Interviewer: This site on L-rhamnose mutarotase from Paenibacillaceae mixes greasy and aromatic side chains with charged and polar ones. A binder has to cover the first kind without leaving the second buried and unpaired. We have the target and a 78-residue minibinder.

Target: MRTNREIRVARLKWDSIGEYRHLHDHIPEQNVKHIIQAGYTELQIFLLDDLLIMLTELDPSQALPDRVIDEQVEKEWHEKTGRCFESEWQQVDTIFDLQQLLNKG

Starting binder: MSRREERAREELIRAFHRIIRELNAILRAEGLPELPADEGSPLLRNLLSFPEYPISEKQARLVAEHNFERHVAEQRAR

Computed backbone of the complex, before any changes:
């Protein structure tokens, strides 16, 4: 069983930072269930000024291929949160990983 | 949906189809039932359903490969 950790960055509109915080303080239960159903074992969002940093860890054995995701619920959530963004999520490269180095022996 | 999001979505769909085609070639060679590979695939649909917390191509491959391993194990246990 292998987990996968990834980091993404994005920028918020300065006047939307409070709204973005508020949305995530009140994230609906169904959106949380969808995150778990995707196989995410960790999802954290960090904020520095207008910069968002999102860390996800995914365990593929917990992703259920036949589990139904309510696409309309996710679309509505994305419309609310997406309006806050100045730039979209962007993948960043890992250039050093101590544990990967140590584990290869 | 932004142009960048559309491109990322299209790239994930293409990657998924390549991944499943590779896995189905293995299943076909083993005489095992193939996995769904079309646009109606539940796995692809689920992978595409998180526009706010998007799955990467690498994560999608890990999910597809795990699903493949489970499928093979289930078929051989029958």
């Amino acid at each position: 069983m292998r987990t996968n950790r990834e980091i993404r960055v994005a920028r918020l509109k300065w006047d939307s930072i409070g709204e973005y915080r508020h949305l995530h303080d009140h994230i609906p239960e169904q959106n949380v269930k969808h995150i778990i159903q995707a196989g995410y074992t960790e999802l954290q969002i960090f904020l520095l000024d207008d910069l968002l940093i999102m860390l996800t860890e995914l365990d593929p054995s917990q992703a259920l291929p036949d589990r139904v995701i309510d696409e309309q619920v996710e679309k509505e959530w994305h419309e609310k949160t997406g309006r806050c963004f100045e730039s979209e999520w962007q993948q960043v490269d890992t250039i050093f990983d101590l544990q990967q180095l140590l584990n290869k022996g | 949906m932004s142009r960048r999001e559309e491109r990322a979505r299209e790239e994930l769909i293409r990657a998924f189809h390549r991944i499943i085609r590779e896995l189905n070639a293995i299943l076909r060679a083993e005489g095992l039932p193939e996995l769904p590979a079309d646009e109606g695939s539940p796995l692809l649909r689920n992978l595409l359903s998180f526009p706010e917390y998007p799955i990467s191509e690498k994560q999608a491959r890990l999910v597809a490969e795990h699903n493949f391993e489970r499928h093979v194990a289930e078929q051989r246990a029958r």

How do they meet?

Designer: The structures and binding outcomes here all come from computation, not from measurement. The binder's loop from Phe50 to Ser56 lies against the target's helices and strands, flanked by the binder's second and third helices, while its first helix reaches target His78 and Glu88. Each variant is compared with the parent sequence, meaning the best design so far.

Interviewer: What happens with Y53H and R70K?

Designer: The pair is predicted to impair binding severely. Binder Tyr53, in the loop, hydrogen-bonds to target His24 and Trp77 and rests against Ile35, Leu43 and Met54. Histidine is shorter and more polar, so it may fill that space poorly. Binder Arg70, in helix three, also changes, and its contact with target Pro65 is uncertain because the variant has no reliable placement.

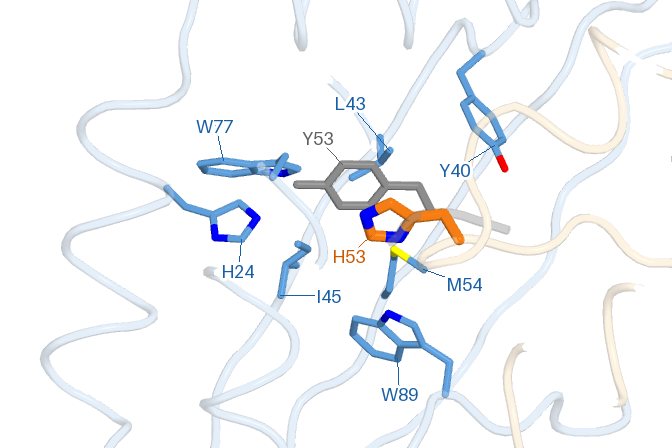
Y53H is overlaid on the parent's pose near target His24, Met54 and Trp77, with the old side chain gray, the new one orange and target residues blue. Dashes in these pictures mark polar contacts in a single prediction; some don't hold up in repeat predictions, and the text doesn't count them.

Interviewer: And E52D with S56I?

Designer: Predicted binding is essentially unchanged. Binder Glu52 hydrogen-bonds to target His78 and Thr81, whereas the shorter aspartate bonds to Trp77 and, through backbone, to the like-charged Glu74. Binder Ile56 merely leans on target Glu6, where serine forms a hydrogen bond. Binder Arg4 gains a salt bridge to target Glu88, perhaps offsetting the losses.

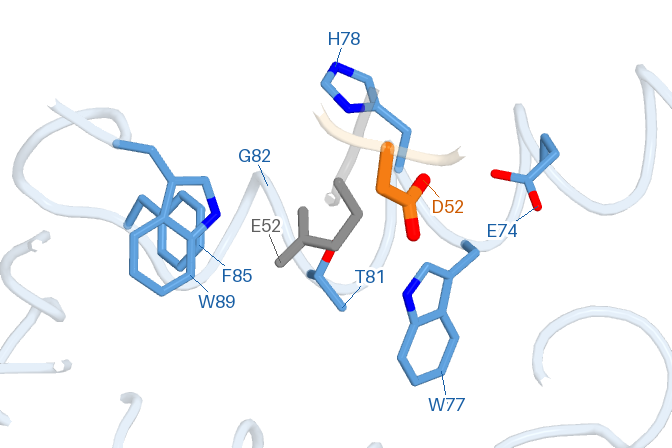
E52D is shown with target Glu74, Trp77, His78 and Thr81.

Interviewer: How about P54L and R70V?

Designer: Again, the prediction hardly moves. Replacing binder Pro54 with leucine keeps a backbone hydrogen bond to target Tyr40, loses the one to Arg8, and trades packing on Trp89 for Tyr40 and Met54. Binder Val70 makes no lasting contact and the pose shifts, so the arginine's touch on target Pro65 seems dispensable.

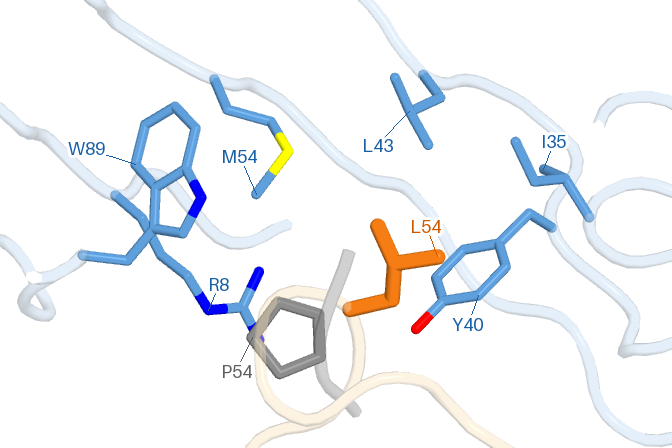
P54L is shown among target Arg8, Tyr40, Met54 and Trp89.

Interviewer: What do L43V and P51I do?

Designer: They are expected to reduce affinity. In the parent, binder Leu43 of helix two sits against target Pro65, and binder Pro51 against target His78. Valine has less reach, and removing proline frees the loop's backbone. Either could matter, but no dependable complex emerges to tell us.

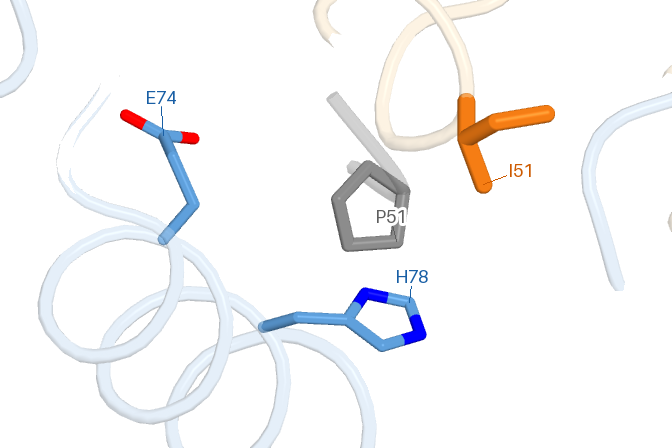
P51I is overlaid on the parent's pose beside target Glu74 and His78.

Interviewer: Suppose the loop takes E52R and S56K.

Designer: That gives a large predicted loss. These long, positive side chains replace the binder's hydrogen-bonding partners for target His78, Thr81 and Glu6. Lysine might seem a natural match for Glu6, but charges need room and suitable geometry to pair. Crowding is plausible, though the binder's position is unresolved.

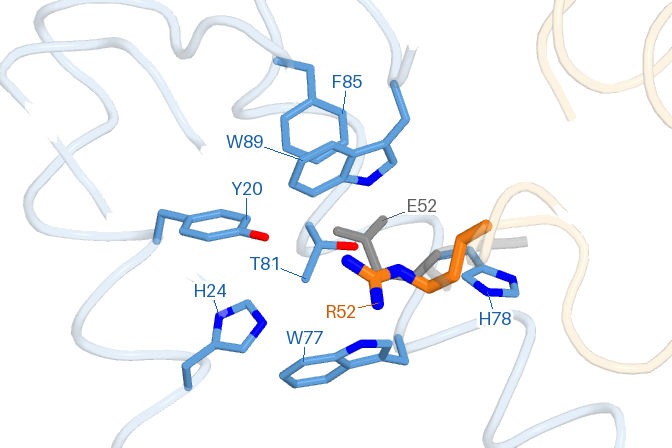
E52R is shown with target Trp77, His78, Thr81 and Trp89.

Interviewer: What about L43F with F50H?

Designer: This variant is a poorer predicted binder, with no trustworthy pose. Binder Phe50 nestles against target His34, Ala38, Ile69 and Glu74. Histidine keeps a ring but is less hydrophobic, which may suit that patch less well. The bulkier binder Phe43 could also fit badly by target Pro65.

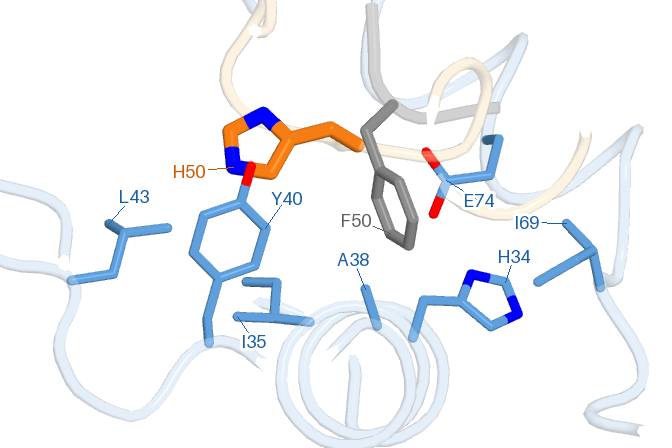
F50H is shown near target His34, Ala38, Ile69 and Glu74.

Interviewer: And changing the neighbors together, F50M and P51E?

Designer: Affinity is expected to fall sharply. Methionine is greasy but lacks the flat face that binder Phe50 presents, and glutamate at binder position 51 removes proline's rigidity while adding negative charge near target Glu74. These are inferences from the parent, since the variant cannot be placed with confidence.

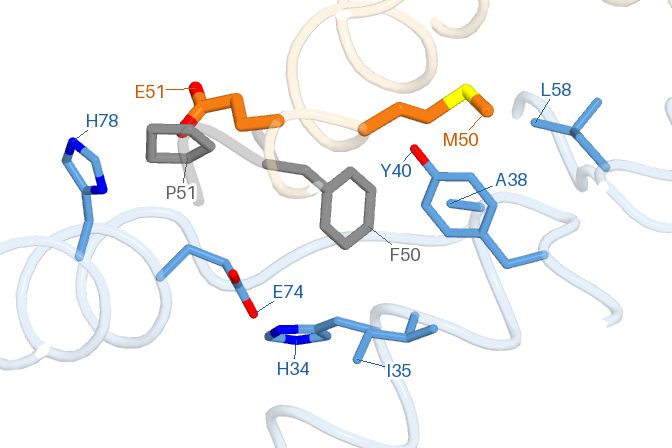
F50M and P51E are overlaid on the parent's pose near target His34, Ala38, Glu74 and His78.

Interviewer: How do P51Y and L62Y fare?

Designer: They are predicted to impair binding. Binder Leu62, in helix three, fits against target Arg2, Asn4 and Pro60. Tyrosine needs more room there, as it does in place of binder Pro51. Without a credible model of the complex, neither swap can be singled out.

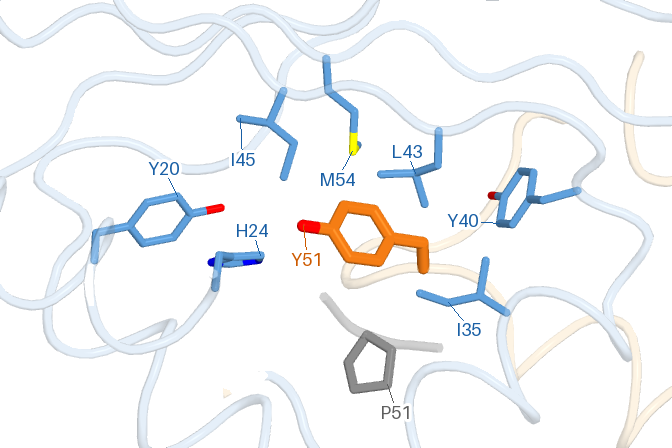
P51Y is overlaid on the parent's pose with target Tyr20, His24, Ile35 and Tyr40.

Interviewer: In helix two, what comes of R45L and N46Y?

Designer: There is no appreciable predicted change. Binder Arg45 only grazes target Glu71, and leucine finds no consistent partner. Binder Asn46 hydrogen-bonds to the backbone of target Pro65, while tyrosine instead lies against Ala38 and keeps contact with Arg67. That packing, or a new salt bridge from binder Glu69 to target Arg2, may compensate.

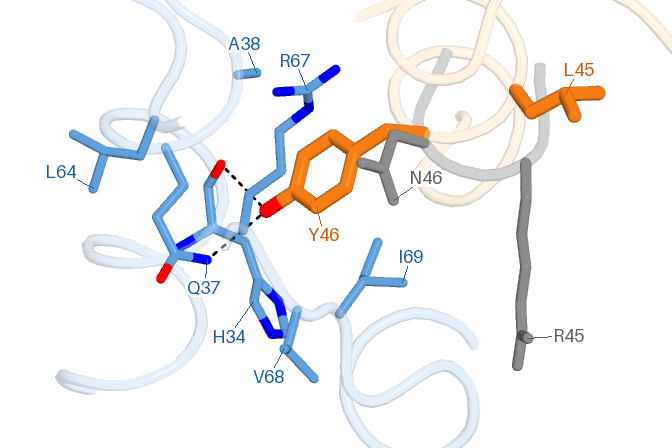
N46Y and R45L are shown near target Ala38, Arg67 and Ile69.

Interviewer: What of F50N and L62F?

Designer: The result is a predicted loss, and the docking is uncertain. A small, polar asparagine at binder position 50 probably covers target Ala38 and Ile69 poorly. At binder position 62, a rigid ring may fit beside target Pro60 less comfortably than leucine does.

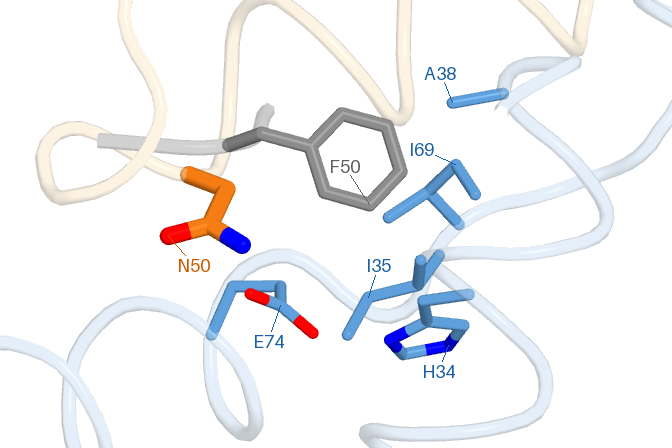
F50N is overlaid on the parent's pose beside target His34, Ala38 and Ile69.

Interviewer: Take Y53R with I55L.

Designer: That is a far poorer predicted binder, again without a convincing pose. Arginine would bring a charge to the hydrophobic target residues around binder Tyr53, and could repel target Arg8. The milder swap at binder Ile55 reshapes a side chain resting on target Tyr40, so it may contribute too.

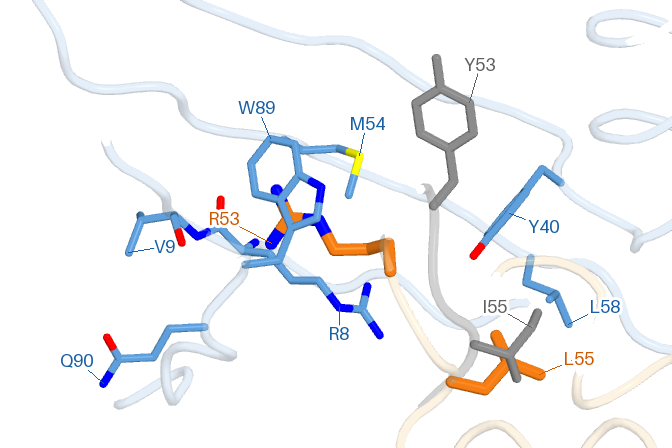
Y53R and I55L are overlaid on the parent's pose near target Arg8, Tyr40 and Met54.

Interviewer: And P54D with R70F?

Designer: They are expected to reduce affinity greatly, and no arrangement is well supported. Leucine and valine are tolerated at these binder positions, so losing proline and arginine is not explanation enough. Aspartate may be costly to bury near target Tyr40 and Trp89, or phenylalanine may be awkward beside target Pro65.

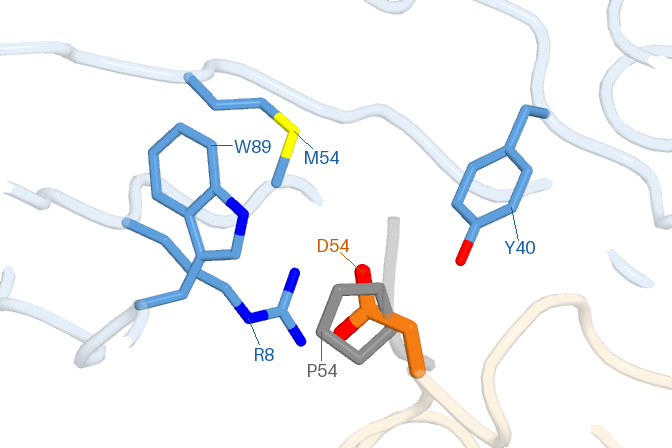
P54D is shown with target Arg8, Tyr40, Met54 and Trp89.

Interviewer: In helix three, what do K58E and Q59N bring?

Designer: A large predicted gain, and this variant becomes the parent sequence. Binder Gln59 hydrogen-bonds to target Asn4. The shorter asparagine bonds to both Asn4 and Glu6 while still touching target Leu58, suggesting a better fit to this polar strand. Binder position 58 only brushes the target before and after, but its charge reversal could still matter. Elsewhere, binder Tyr53 gains packing on target Tyr40, and binder Pro54 leaves target Trp89.

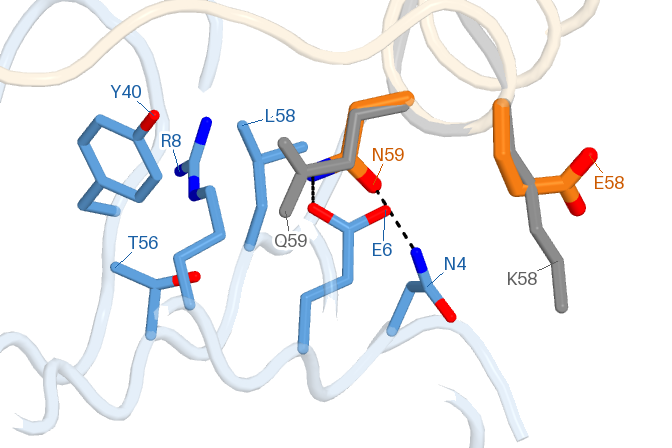
Q59N and K58E are shown with target Asn4, Glu6 and Leu58.

Interviewer: From that parent, how do F50V and V63L perform?

Designer: Binding is predicted to weaken. Binder Val50 touches target Tyr40 in place of His34, Ala38 and Ile69. In helix three, binder Leu63 keeps target Pro60 but exchanges Ala63 for Leu58. The pose moves, and binder Glu52 loses its hydrogen bond to target His78. Valine may be too small to hold the loop in place, though the larger leucine could also drive the shift.

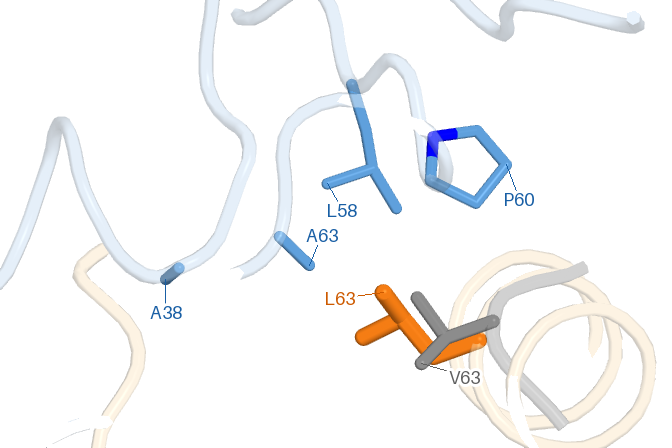
V63L is shown near target Leu58, Pro60 and Ala63.

Interviewer: What about A37S and E52S?

Designer: These are expected to enhance affinity, and both carry forward into the new parent sequence. Binder position 37, in a loop, stays clear of the target. Binder Ser52 gives up glutamate's contacts with target Trp77, His78, Thr81 and Trp89 for a backbone hydrogen bond to Glu74. The contacts alone don't explain the gain. Shedding a partly buried charge may help, but neither swap appears by itself.

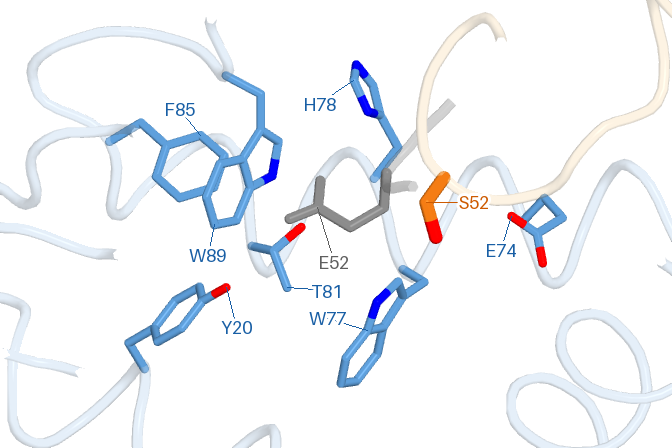
E52S is shown with target Glu74, Trp77, His78 and Thr81.

Interviewer: And E5R with N59Q?

Designer: The predicted loss is large. In helix one, binder Glu5 hydrogen-bonds to target His78 despite lying near the like-charged Glu88, whereas arginine only rests against His78. Restoring binder Gln59 gives hydrogen bonds to target Asn4, Arg8 and Thr56, but loses the bond to Glu6. Which partners are engaged may matter more than how many, although the two swaps cannot be separated.

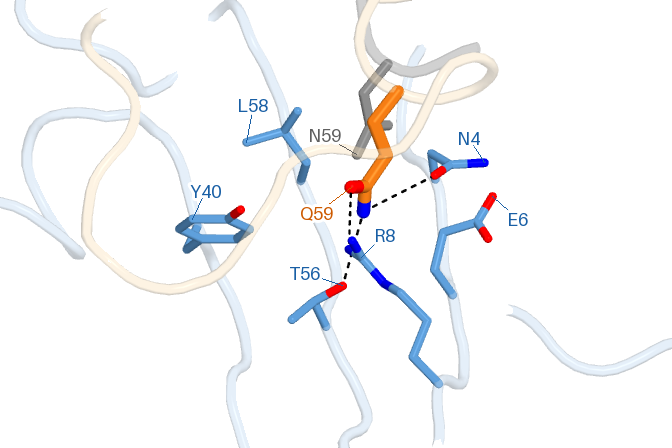
N59Q is shown with target Asn4, Glu6, Arg8 and Thr56.

Interviewer: Which design comes out best overall?

Designer: The one carrying A37S, E52S, K58E and Q59N. It is a far better predicted binder than the start, with a confidently modelled interface.

Final binder: MSRREERAREELIRAFHRIIRELNAILRAEGLPELPSDEGSPLLRNLLSFPSYPISEENARLVAEHNFERHVAEQRAR

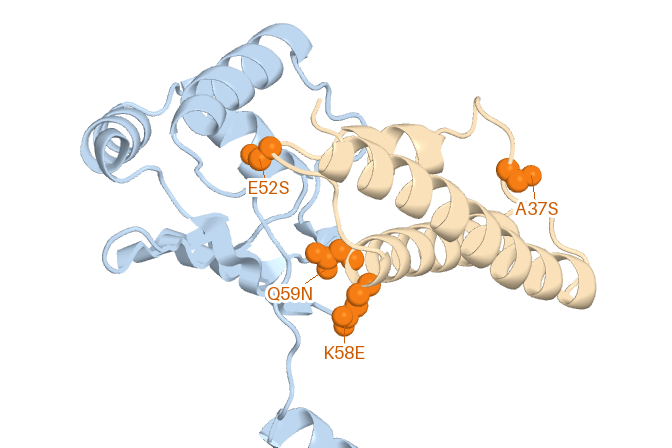
The whole final complex shows the target in pale blue, the binder in pale orange, and side chains that differ from the start as orange spheres.

Interviewer: So what does this target want from a binder?

Designer: The predictions favor a loop with aromatic side chains and a rigid proline. In the final model, binder Phe50 covers target Ala38, Tyr40, Leu58 and Arg67, and binder Pro51 meets target His34, Ile35 and Ala38. Binder Tyr53 lies against target Arg8 and Met54 and hydrogen-bonds to Tyr40. Every variant replacing one of these is a poorer predicted binder, though always with a second swap.

Around that core, the predictions favor short polar residues: binder Ser52 by target Glu74, and binder Asn59, accompanied by Glu58, facing target Asn4 and Glu6. They also favor keeping binder Leu62 against target Pro60 and binder Glu5 by target His78. Salt bridges line the rim, from binder Arg4 to target Glu88 and binder Glu65 to target Arg2.

Binder positions 45 and 46 look more forgiving. The changes to avoid, judging from these paired swaps, are new charges in the central loop, smaller or more polar replacements for its aromatics, and bulky rings at binder positions 51 and 62.